The target is a DUF6465 family protein from an unclassified Butyrivibrio, possibly a single domain of it.

Target sequence: MAGKKSPATAPAKKADDLQASVELQYAGKSISYDDMVESARQYWTKDLGHKIDELKSLELYVKPEEDRVYYVANGKEVGSSTL

Starting antibody Fv, numbered sequentially along each chain: VH: DVQLQESGPSLVKPSQTLSLTCSVTGDSITHDPWSWIRKFPGNRLEYMGYVEVDGSAKYNPSLKSRISITRDTSKNQYYLDLNSVTTEDTATYYCANVPGHYWGQGTLVTVSA VL: DIVLTQSPATLSVTPGNSVSLSCRASQSIDDYLHWYQQKSHESPRLLIKAADDLLSGIPSRFSGSGSGTDFTLSINSVETEDFGMYFCQQRDSWPWTFGGGTKLEIK

Predicted structure:
């Protein structure tokens, strides 16, 4: 009986232990996850005139073949930006 | 290269409906919300309203009972209808995306008997 | 509706000098203010969004500042191509409204 594996679950790592990042690279561009989220926040507020506290959920659909990211805010498609 | 072009009559009689088309090339109108803005003689600008990506519209309350903004994504066009016009509706009408990066050249509409 | 008051109505300047254009809001609009340039027979051109965010392709001699109710567009070393109308626009509250404009003209 090995050391204390409590509970005797699959070899799971600690939650939130992993530092990860995402970088989209194509056509000489390098765009981070954080860059895309910030661009979506700016689009929501600066371009559309909405308040930041009204943004309850955000989904990004990245289409490199179109050089574009589409924004779904609060379950609704609201617009897009070039990457 | 994105281009917007307003089209429609340049002269409309009072009480008639002013109908304008904005034709968009080089980009899809599904990418942004799209708006109509007008400039009166004397350099006063008015934001008339816009159509959202989902096809719903938002109108300036000063025009709510008279204005309709619609779109046809298959033609990549959107439209302004302004009912019951008076001479005070004489203005240059512009189409633009809501972010404000693309504008049409504007079309002068004169309302005169 | 939020009223934007632009001053002065007309500003005469010799090319090479710097100017500041004022826009005042009737209530706080945070930083939800855009600046447009419109030359004769042209469409408006967005210069600055959200008070101080200069758009790509706009010369760096243009800058914006302010928040709340008082906003300024500054042009450092005015060039001959800068003459025309300048409008502020608020996007804090619907309906979105424009200022009455400032005409920048050659002295």
């Amino acid at each position: 009986m090995a050391g204390k594996k409590s509970p005797a679950t699959a070899p799971a790592k600690k939650a939130d232990d992993l530092q990860a990042s995402v970088e989209l690279q194509y056509a000489g561009k390098s765009i981070s996850y954080d860059d895309m989220v910030e661009s979506a926040r700016q689009y929501w507020t600066k371009d559309l005139g909405h308040k930041i506290d009204e943004l309850k959920s955000l989904e990004l659909y990245v289409k490199p073949e179109e050089d574009r990211v589409y924004y779904v805010a609060n379950g609704k498609e609201v617009g897009s930006s070039t990457l | 290269d994105v281009q917007l072009q307003e089209s429609g009559p340049s002269l409309v009689k009072p009480s008639q409906t002013l109908s304008l088309t904005c034709s968009v090339t080089g980009d899809s109108i599904t990418h942004d919300p799209w708006s109509w803005i007008r400039k009166f003689p004397g350099n006063r600008l008015e934001y008339m309203g816009y159509v959202e990506v989902d096809g719903s519209a938002k109108y300036n309350p000063s025009l709510k009972s008279r204005i309709s903004i619609t779109r046809d994504t298959s033609k990549n066009q959107y439209y302004l209808d302004l009912n019951s016009v008076t001479t005070e509706d004489t203005a240059t009408y512009y189409c633009a995306n809501v972010p404000g990066h693309y504008w049409g050249q504007g079309t002068l509409v004169t309302v005169s008997a | 509706d939020i009223v934007l008051t632009q001053s002065p109505a007309t500003l005469s300047v010799t090319p090479g000098n710097s100017v500041s254009l004022s826009c005042r809001a009737s209530q706080s609009i945070d930083d939800y203010l855009h600046w447009y340039q419109q030359k004769s027979h042209e469409s408006p051109r967005l210069l600055i969004k959200a008070a101080d965010d200069l758009l790509s392709g706009i010369p760096s001699r243009f800058s914006g500042s302010g928040s709340g109710t008082d906003f300024t567009l500054s042009i450092n070393s005015v060039e001959t191509e800068d003459f025309g109308m300048y409008f502020c626009q608020q996007r804090d509250s619907w309906p979105w409204t424009f200022g009455g404009g400032t005409k920048l003209e050659i002295k």

All structures and outcomes here are computer predictions, and none has been measured.

## Step 1

Q: What does heavy Asp32Tyr/Val98Asp do to the starting design, our first parent sequence?

A: It is predicted to destabilize the complex greatly, so the parent stays. Heavy Asp32 hydrogen-bonds to target Tyr43, and heavy Val98 grazes target Asp47 and Leu48. The variant has no reliable pose, but added bulk at 32 or an acid near target Asp47 could be responsible.

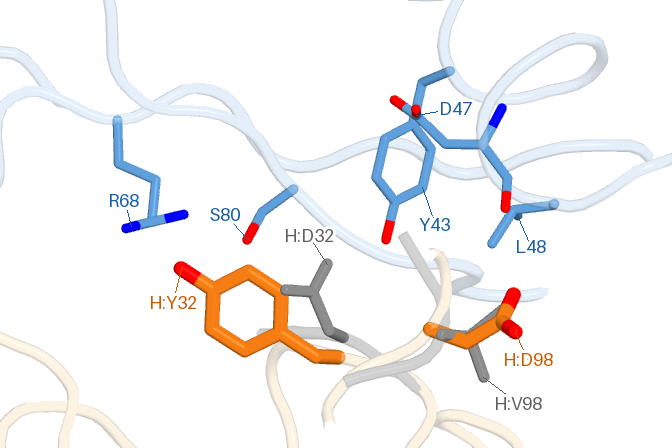
Heavy Asp32Tyr/Val98Asp on the parent's pose near target Tyr43, Asp47 and Leu48, with old side chains gray, new ones orange and target residues blue. Here and below, any dashes link polar atoms that lie close in one sampled model; the text counts only contacts that most of the models share.

## Step 2

Q: How does heavy Pro33Asp/light His34Arg fare?

A: Strong destabilization is predicted, and the pair is dropped. Heavy Pro33 rests against target Leu48, while light His34 hydrogen-bonds to the target Lys46 backbone. The variant cannot be placed with confidence, though a charge beside leucine and an arginine near lysine both seem unfavorable.

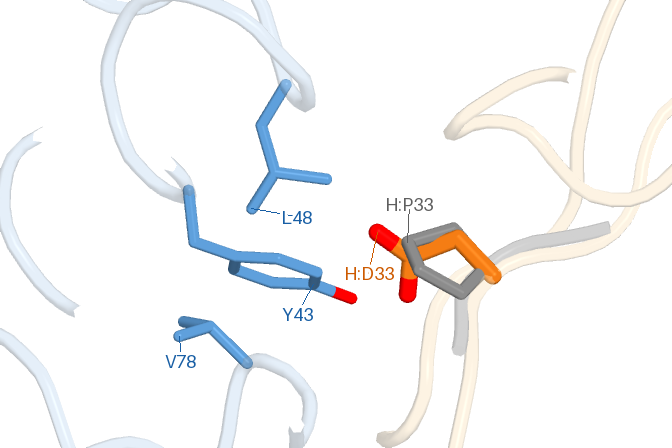
Heavy Pro33Asp on the parent's pose, with target Tyr43, Leu48 and Val78.

## Step 3

Q: What comes of heavy His31Asn/Val53Lys?

A: These swaps are predicted to destabilize the complex severely and are discarded. Heavy His31, in CDR-H1, hydrogen-bonds to target Arg68, Tyr70 and Ser80, and heavy Val53, in CDR-H2, lies against target Glu77 and Val78. The variant docks differently, with Asn31 brushing target Lys76 and Lys53 against target His50. The original residues may help hold the antibody along the target's strands.

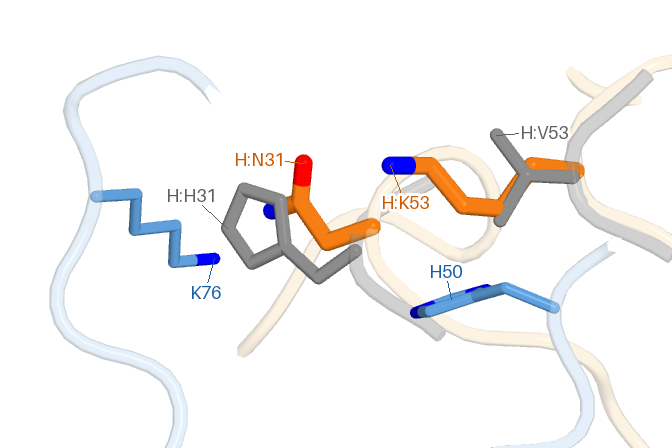
Heavy His31Asn/Val53Lys with target His50 and Lys76, the parent overlaid on the variant's pose.

## Step 4

Q: What is the effect of heavy Asp54Glu?

A: It is predicted to stabilize the complex and enters the parent sequence. Both acids at this CDR-H2 position lie against target Lys76 and form a salt bridge with it. Glutamate reaches farther, but the unchanged contacts do not explain the gain.

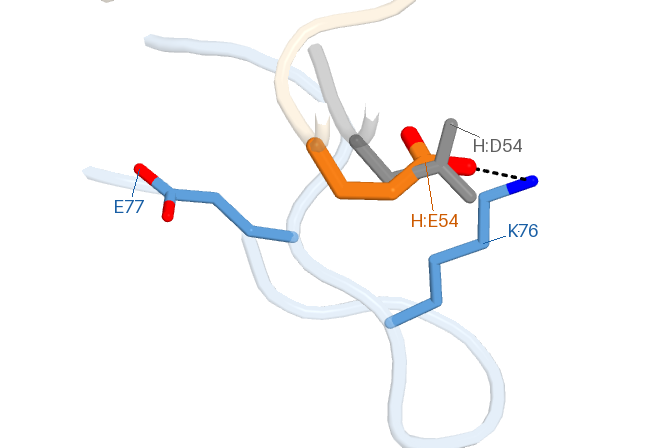
Heavy Asp54Glu with target Lys76 and Glu77.

## Step 5

Q: What happens with heavy Thr30Ser/light Ala50Ser?

A: The complex is predicted to be much less stable, so neither swap is kept. Heavy Thr30 has no lasting contact, and Ser30 only skims target Glu77. Light residue 50 touches target Lys46 either way. The cost may be indirect: heavy Asp27 loses its salt bridge to target Arg68, and light Tyr32 leaves target His50 and Lys51.

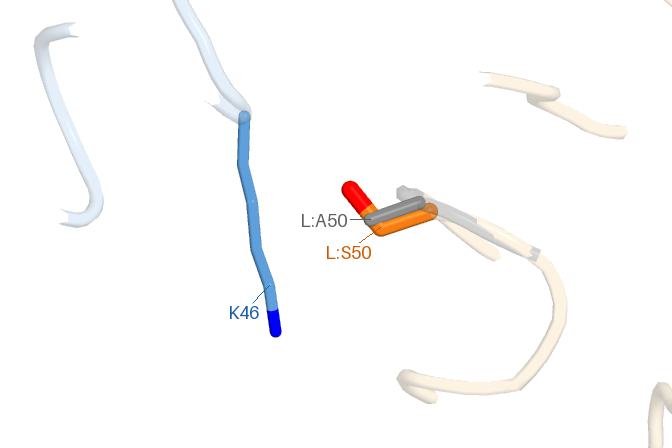
Light Ala50Ser with target Lys46.

## Step 6

Q: How does the complex respond to heavy Pro33Thr/Pro99Ile?

A: The pair is predicted to destabilize it sharply and is set aside. Heavy Pro33 meets target Leu48, and heavy Pro99, in CDR-H3, sits against Tyr43 and Asp47 of the same target helix. No dependable pose emerges for the variant. Proline restricts the backbone, so these swaps may loosen the loops.

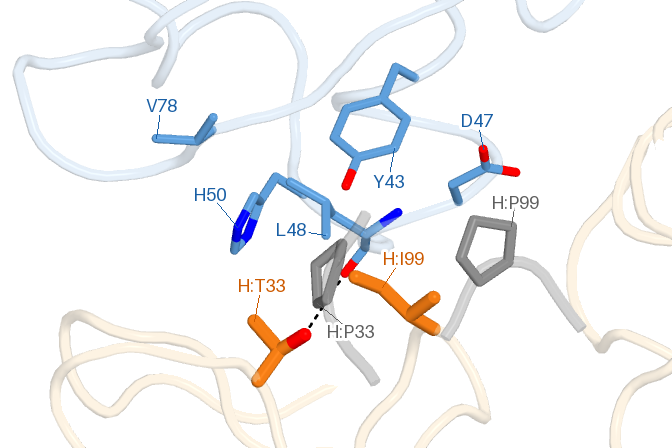
Heavy Pro33Thr/Pro99Ile with target Tyr43, Asp47, Leu48 and Val78.

## Step 7

Q: Where does heavy Asp27Leu/light Asp53Ser lead?

A: It is predicted to stabilize the complex, and both swaps carry forward. Heavy Leu27 packs against target Arg68 in place of a salt bridge, while light Ser53 gives up the bridge to target Lys46.

Heavy His31 trades its hydrogen bonds to target Arg68 and Tyr70 for one to Glu77, and heavy Asp32 gains hydrogen bonds to target Ser80. This resettling of CDR-H1 may outweigh the lost bridges, though neither swap can be credited alone.

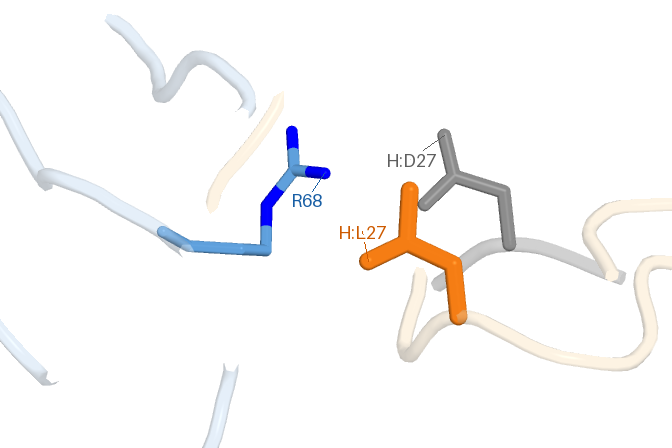
Heavy Asp27Leu with target Arg68.

## Step 8

Q: What does heavy Asp32Asn/light Ala50Glu bring?

A: It brings a large predicted destabilization, leaving the parent unchanged. Heavy Asp32 hydrogen-bonds to the side chain and backbone of target Ser80, and light Ala50 sits against target Lys46. The variant's pose is uncertain. Asparagine may be a poorer acceptor here, or glutamate too large despite its complementary charge.

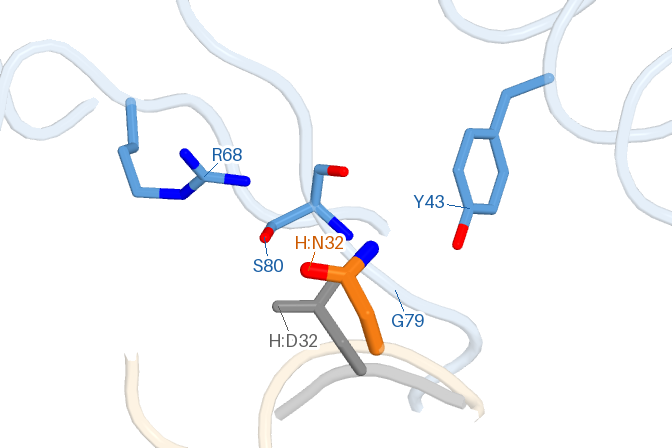
Heavy Asp32Asn on the parent's pose, with target Tyr43, Arg68 and Ser80.

## Step 9

Q: What does heavy Pro33Thr do by itself?

A: It is predicted to destabilize the complex markedly, so proline stays. Pro33 lightly touches target Tyr43, Leu48, Val78 and Gly79, while threonine grazes only Leu48 and Val78. Heavy Asp32 switches from target Ser80 to Tyr43, heavy His31 picks up Ser80, and heavy Glu54 loses its bridge to target Lys76. Proline probably matters by positioning its neighbors.

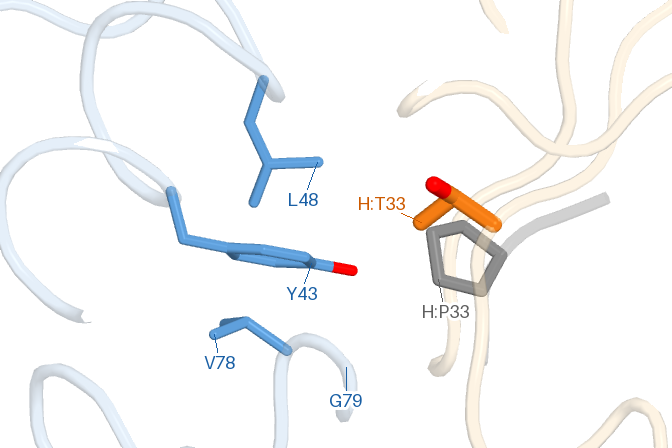
Heavy Pro33Thr with target Tyr43, Leu48, Val78 and Gly79.

## Step 10

Q: How does light Tyr32Leu/Arg91Phe turn out?

A: The prediction is a far less stable complex, and the pair is rejected. Light Tyr32 covers target Thr45, Lys46 and Gly49 and hydrogen-bonds to the target His50 backbone. Light Arg91, in CDR-L3, hydrogen-bonds to the target Asp47 backbone. Neither replacement side chain can donate such a bond, but without a trustworthy pose the cause stays open.

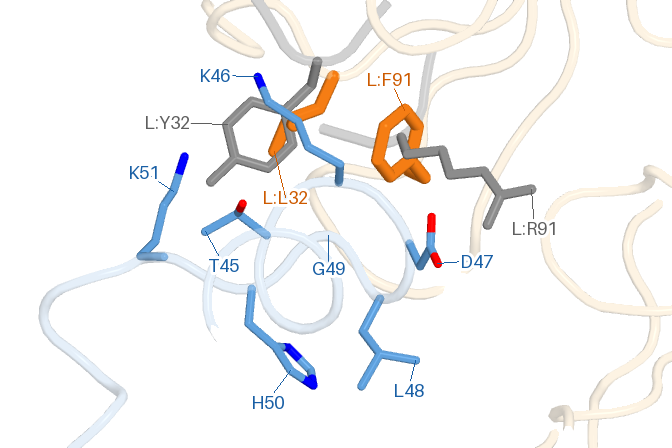
Light Tyr32Leu/Arg91Phe with target Thr45, Lys46, Asp47 and His50.

## Step 11

Q: What follows from light Asp31Ser?

A: This swap is predicted to destabilize the complex substantially and is not kept. Asp31, in CDR-L1, forms a salt bridge with target Lys46, which the short, neutral serine does not steadily reach. Heavy Glu54 also loses its bridge to target Lys76, and new packing on target Glu77 and Asp47 apparently cannot compensate.

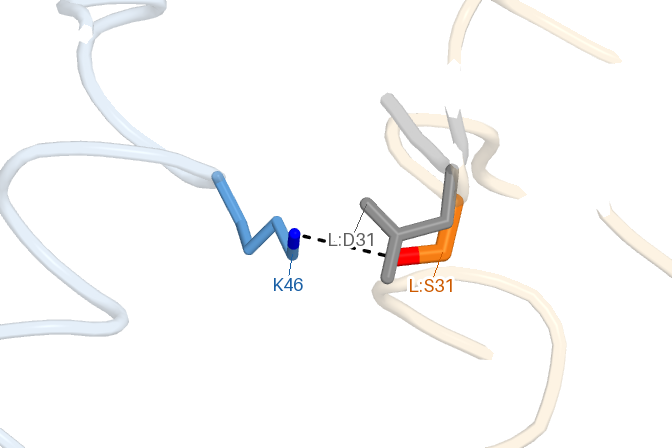
Light Asp31Ser with target Lys46.

## Step 12

Q: What about heavy Glu54Asp/light Tyr32Val?

A: Together they are predicted to stabilize the complex, giving a new parent sequence. Heavy Asp54 keeps the bridge to target Lys76 and adds packing against it. Light Val32 retains only tyrosine's contact with target Lys46, which light Lys49 now also packs against.

A snugger fit around that lysine may help, but the swaps are not separated. Tyrosine's hydrogen bond appears dispensable, which casts suspicion on Arg91Phe in step 10.

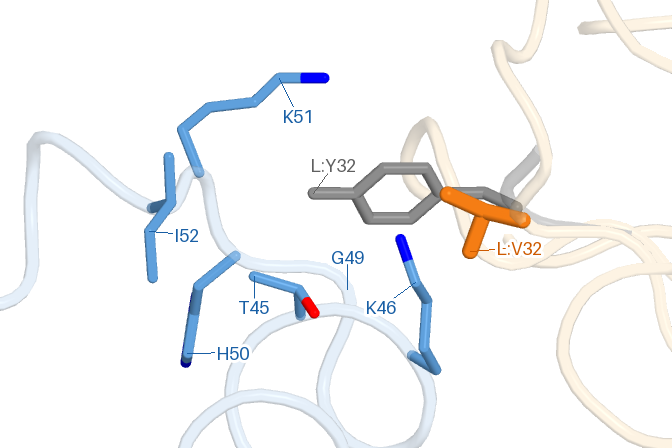
Light Tyr32Val with target Thr45, Lys46, Gly49 and His50.

## Step 13

Q: How does heavy His31Tyr/Val53Ser compare?

A: It is predicted to destabilize the complex considerably and is dropped. Heavy Tyr31 still meets target Tyr70 and adds a backbone hydrogen bond to Gly79, but only packs on Glu77, where histidine hydrogen-bonds. Heavy Ser53 bonds to the target Glu77 backbone yet loses valine's contact with Val78. Heavy Pro99 also leaves target Asp47. The new bonds seem a poor trade.

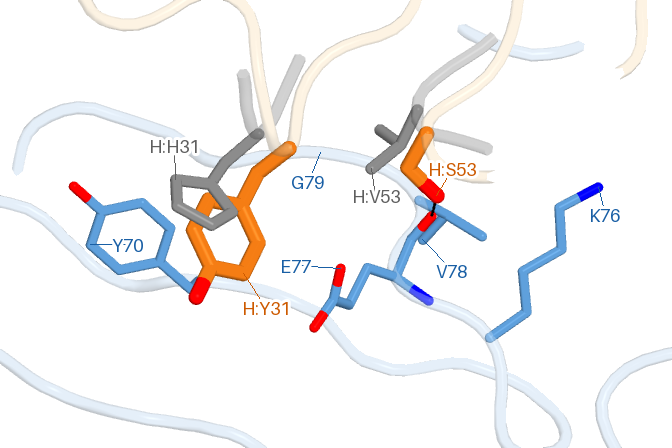
Heavy His31Tyr/Val53Ser with target Tyr70, Glu77, Val78 and Gly79.

## Step 14

Q: What results from heavy Leu27Asp/Pro99Ala?

A: A steep loss of stability is predicted, so the parent stands. Heavy Asp27 regains its bridge to target Arg68, and heavy His31 moves its hydrogen bond from target Glu77 back to Tyr70. The smaller heavy Ala99 hardly reaches target Tyr43 and Asp47, where proline sits firmly. Either swap could account for the loss.

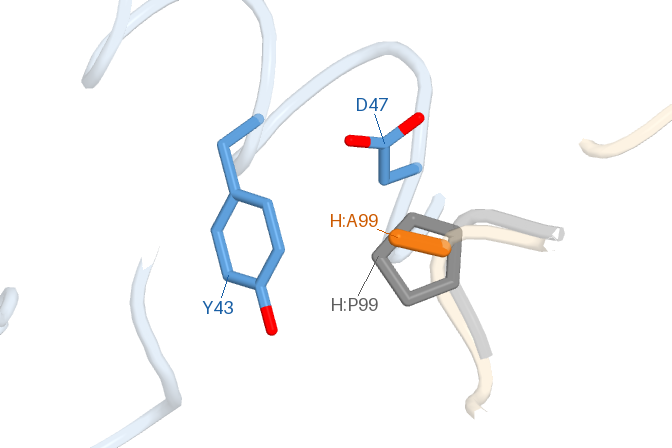
Heavy Pro99Ala with target Tyr43 and Asp47.

## Step 15

Q: How does light His34Trp affect the complex?

A: Tryptophan is predicted to destabilize it greatly, and histidine remains. His34, in CDR-L1, touches target Lys46 and hydrogen-bonds to its backbone. Trp34 touches target Lys46 and Asp47 without that bond, and light Lys49 loses its contact with Lys46. The site seems to suit a compact hydrogen-bond donor, consistent with step 2.

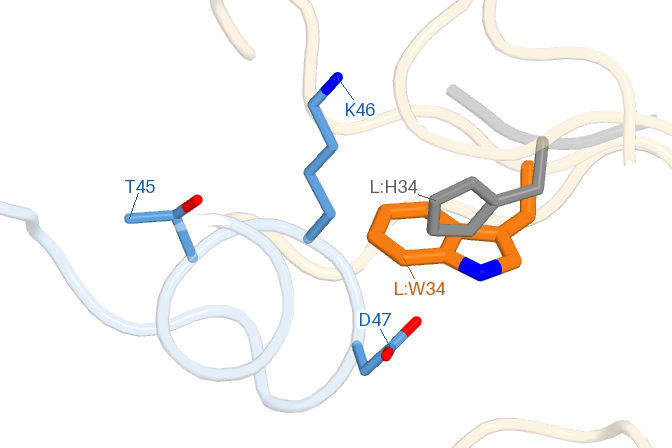
Light His34Trp with target Thr45, Lys46 and Asp47.

## Step 16

Q: What does light Asp92Gly/Trp96Leu do?

A: The pair is predicted to destabilize the complex severely and goes no further. In CDR-L3, Asp92 forms a salt bridge with target Lys51, and Trp96 lies against target Leu48. The variant finds no convincing pose, plausibly because it gives up both a charge pair and a broad nonpolar surface.

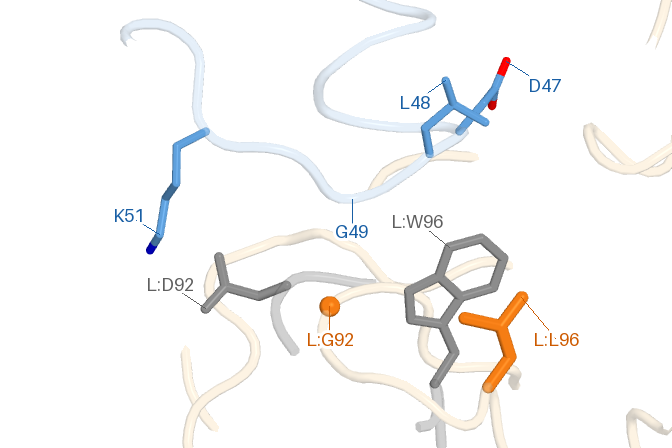
Light Asp92Gly/Trp96Leu with target Leu48 and Lys51.

## Step 17

Q: What is the outcome of heavy Pro99Asn?

A: Strong destabilization is predicted, so proline is retained. Asn99 keeps proline's contact with target Asp47 but loses Tyr43. Heavy His31 loses its hydrogen bond to target Glu77, which now lies close to the like-charged heavy Glu52. As isoleucine and alanine also feature in poorer variants, the rigid ring seems to matter.

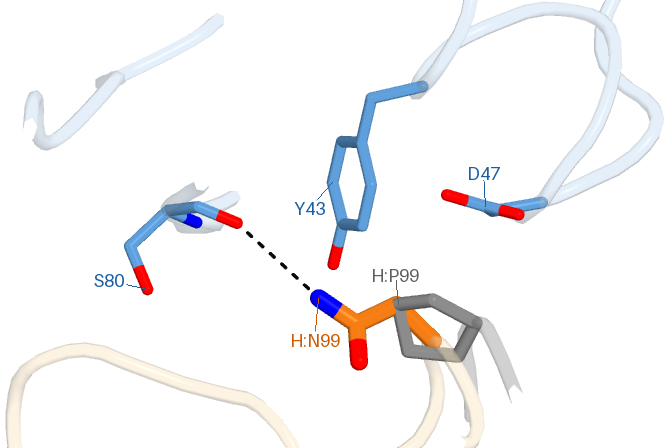
Heavy Pro99Asn with target Tyr43, Asp47 and Ser80.

## What the predictions favor

The best design comes from step 12 and carries heavy Asp27Leu/light Tyr32Val/light Asp53Ser, with heavy 54 back at aspartate. Its modelled interface is confident, and its complex is predicted to be far more stable than the starting one.

Final sequence: VH: DVQLQESGPSLVKPSQTLSLTCSVTGLSITHDPWSWIRKFPGNRLEYMGYVEVDGSAKYNPSLKSRISITRDTSKNQYYLDLNSVTTEDTATYYCANVPGHYWGQGTLVTVSA VL: DIVLTQSPATLSVTPGNSVSLSCRASQSIDDVLHWYQQKSHESPRLLIKAADSLLSGIPSRFSGSGSGTDFTLSINSVETEDFGMYFCQQRDSWPWTFGGGTKLEIK

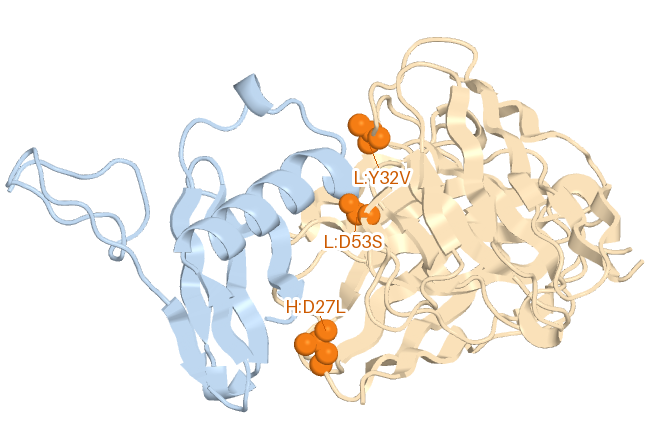
The whole final complex, target pale blue and binder pale orange, with side chains that differ from the start as orange spheres.

Around the target's helix, the predictions favor an acid at light 31 and a compact donor at light 34 for Lys46, with small side chains at light 32 and 50. Target Asp47 pairs with light Lys49 and Arg91, Leu48 with light Trp96, and Lys51 with light Asp92. Heavy prolines 33 and 99 appear to shape the fit.

Along the target's strands, the favored heavy residues are Leu27 against Arg68, His31 at Tyr70 and Glu77, Asp32 at Ser80, nonpolar Val53 at Val78, and either acid at 54 for Lys76. Many of these preferences rest on paired swaps or on contacts alone.

The predictions argue against replacing either proline, enlarging light His34 or neutralizing light Asp31, the cases that single swaps isolate. They also suggest judging each salt bridge separately, since those from heavy 27 and light 53 can be given up together with a predicted gain.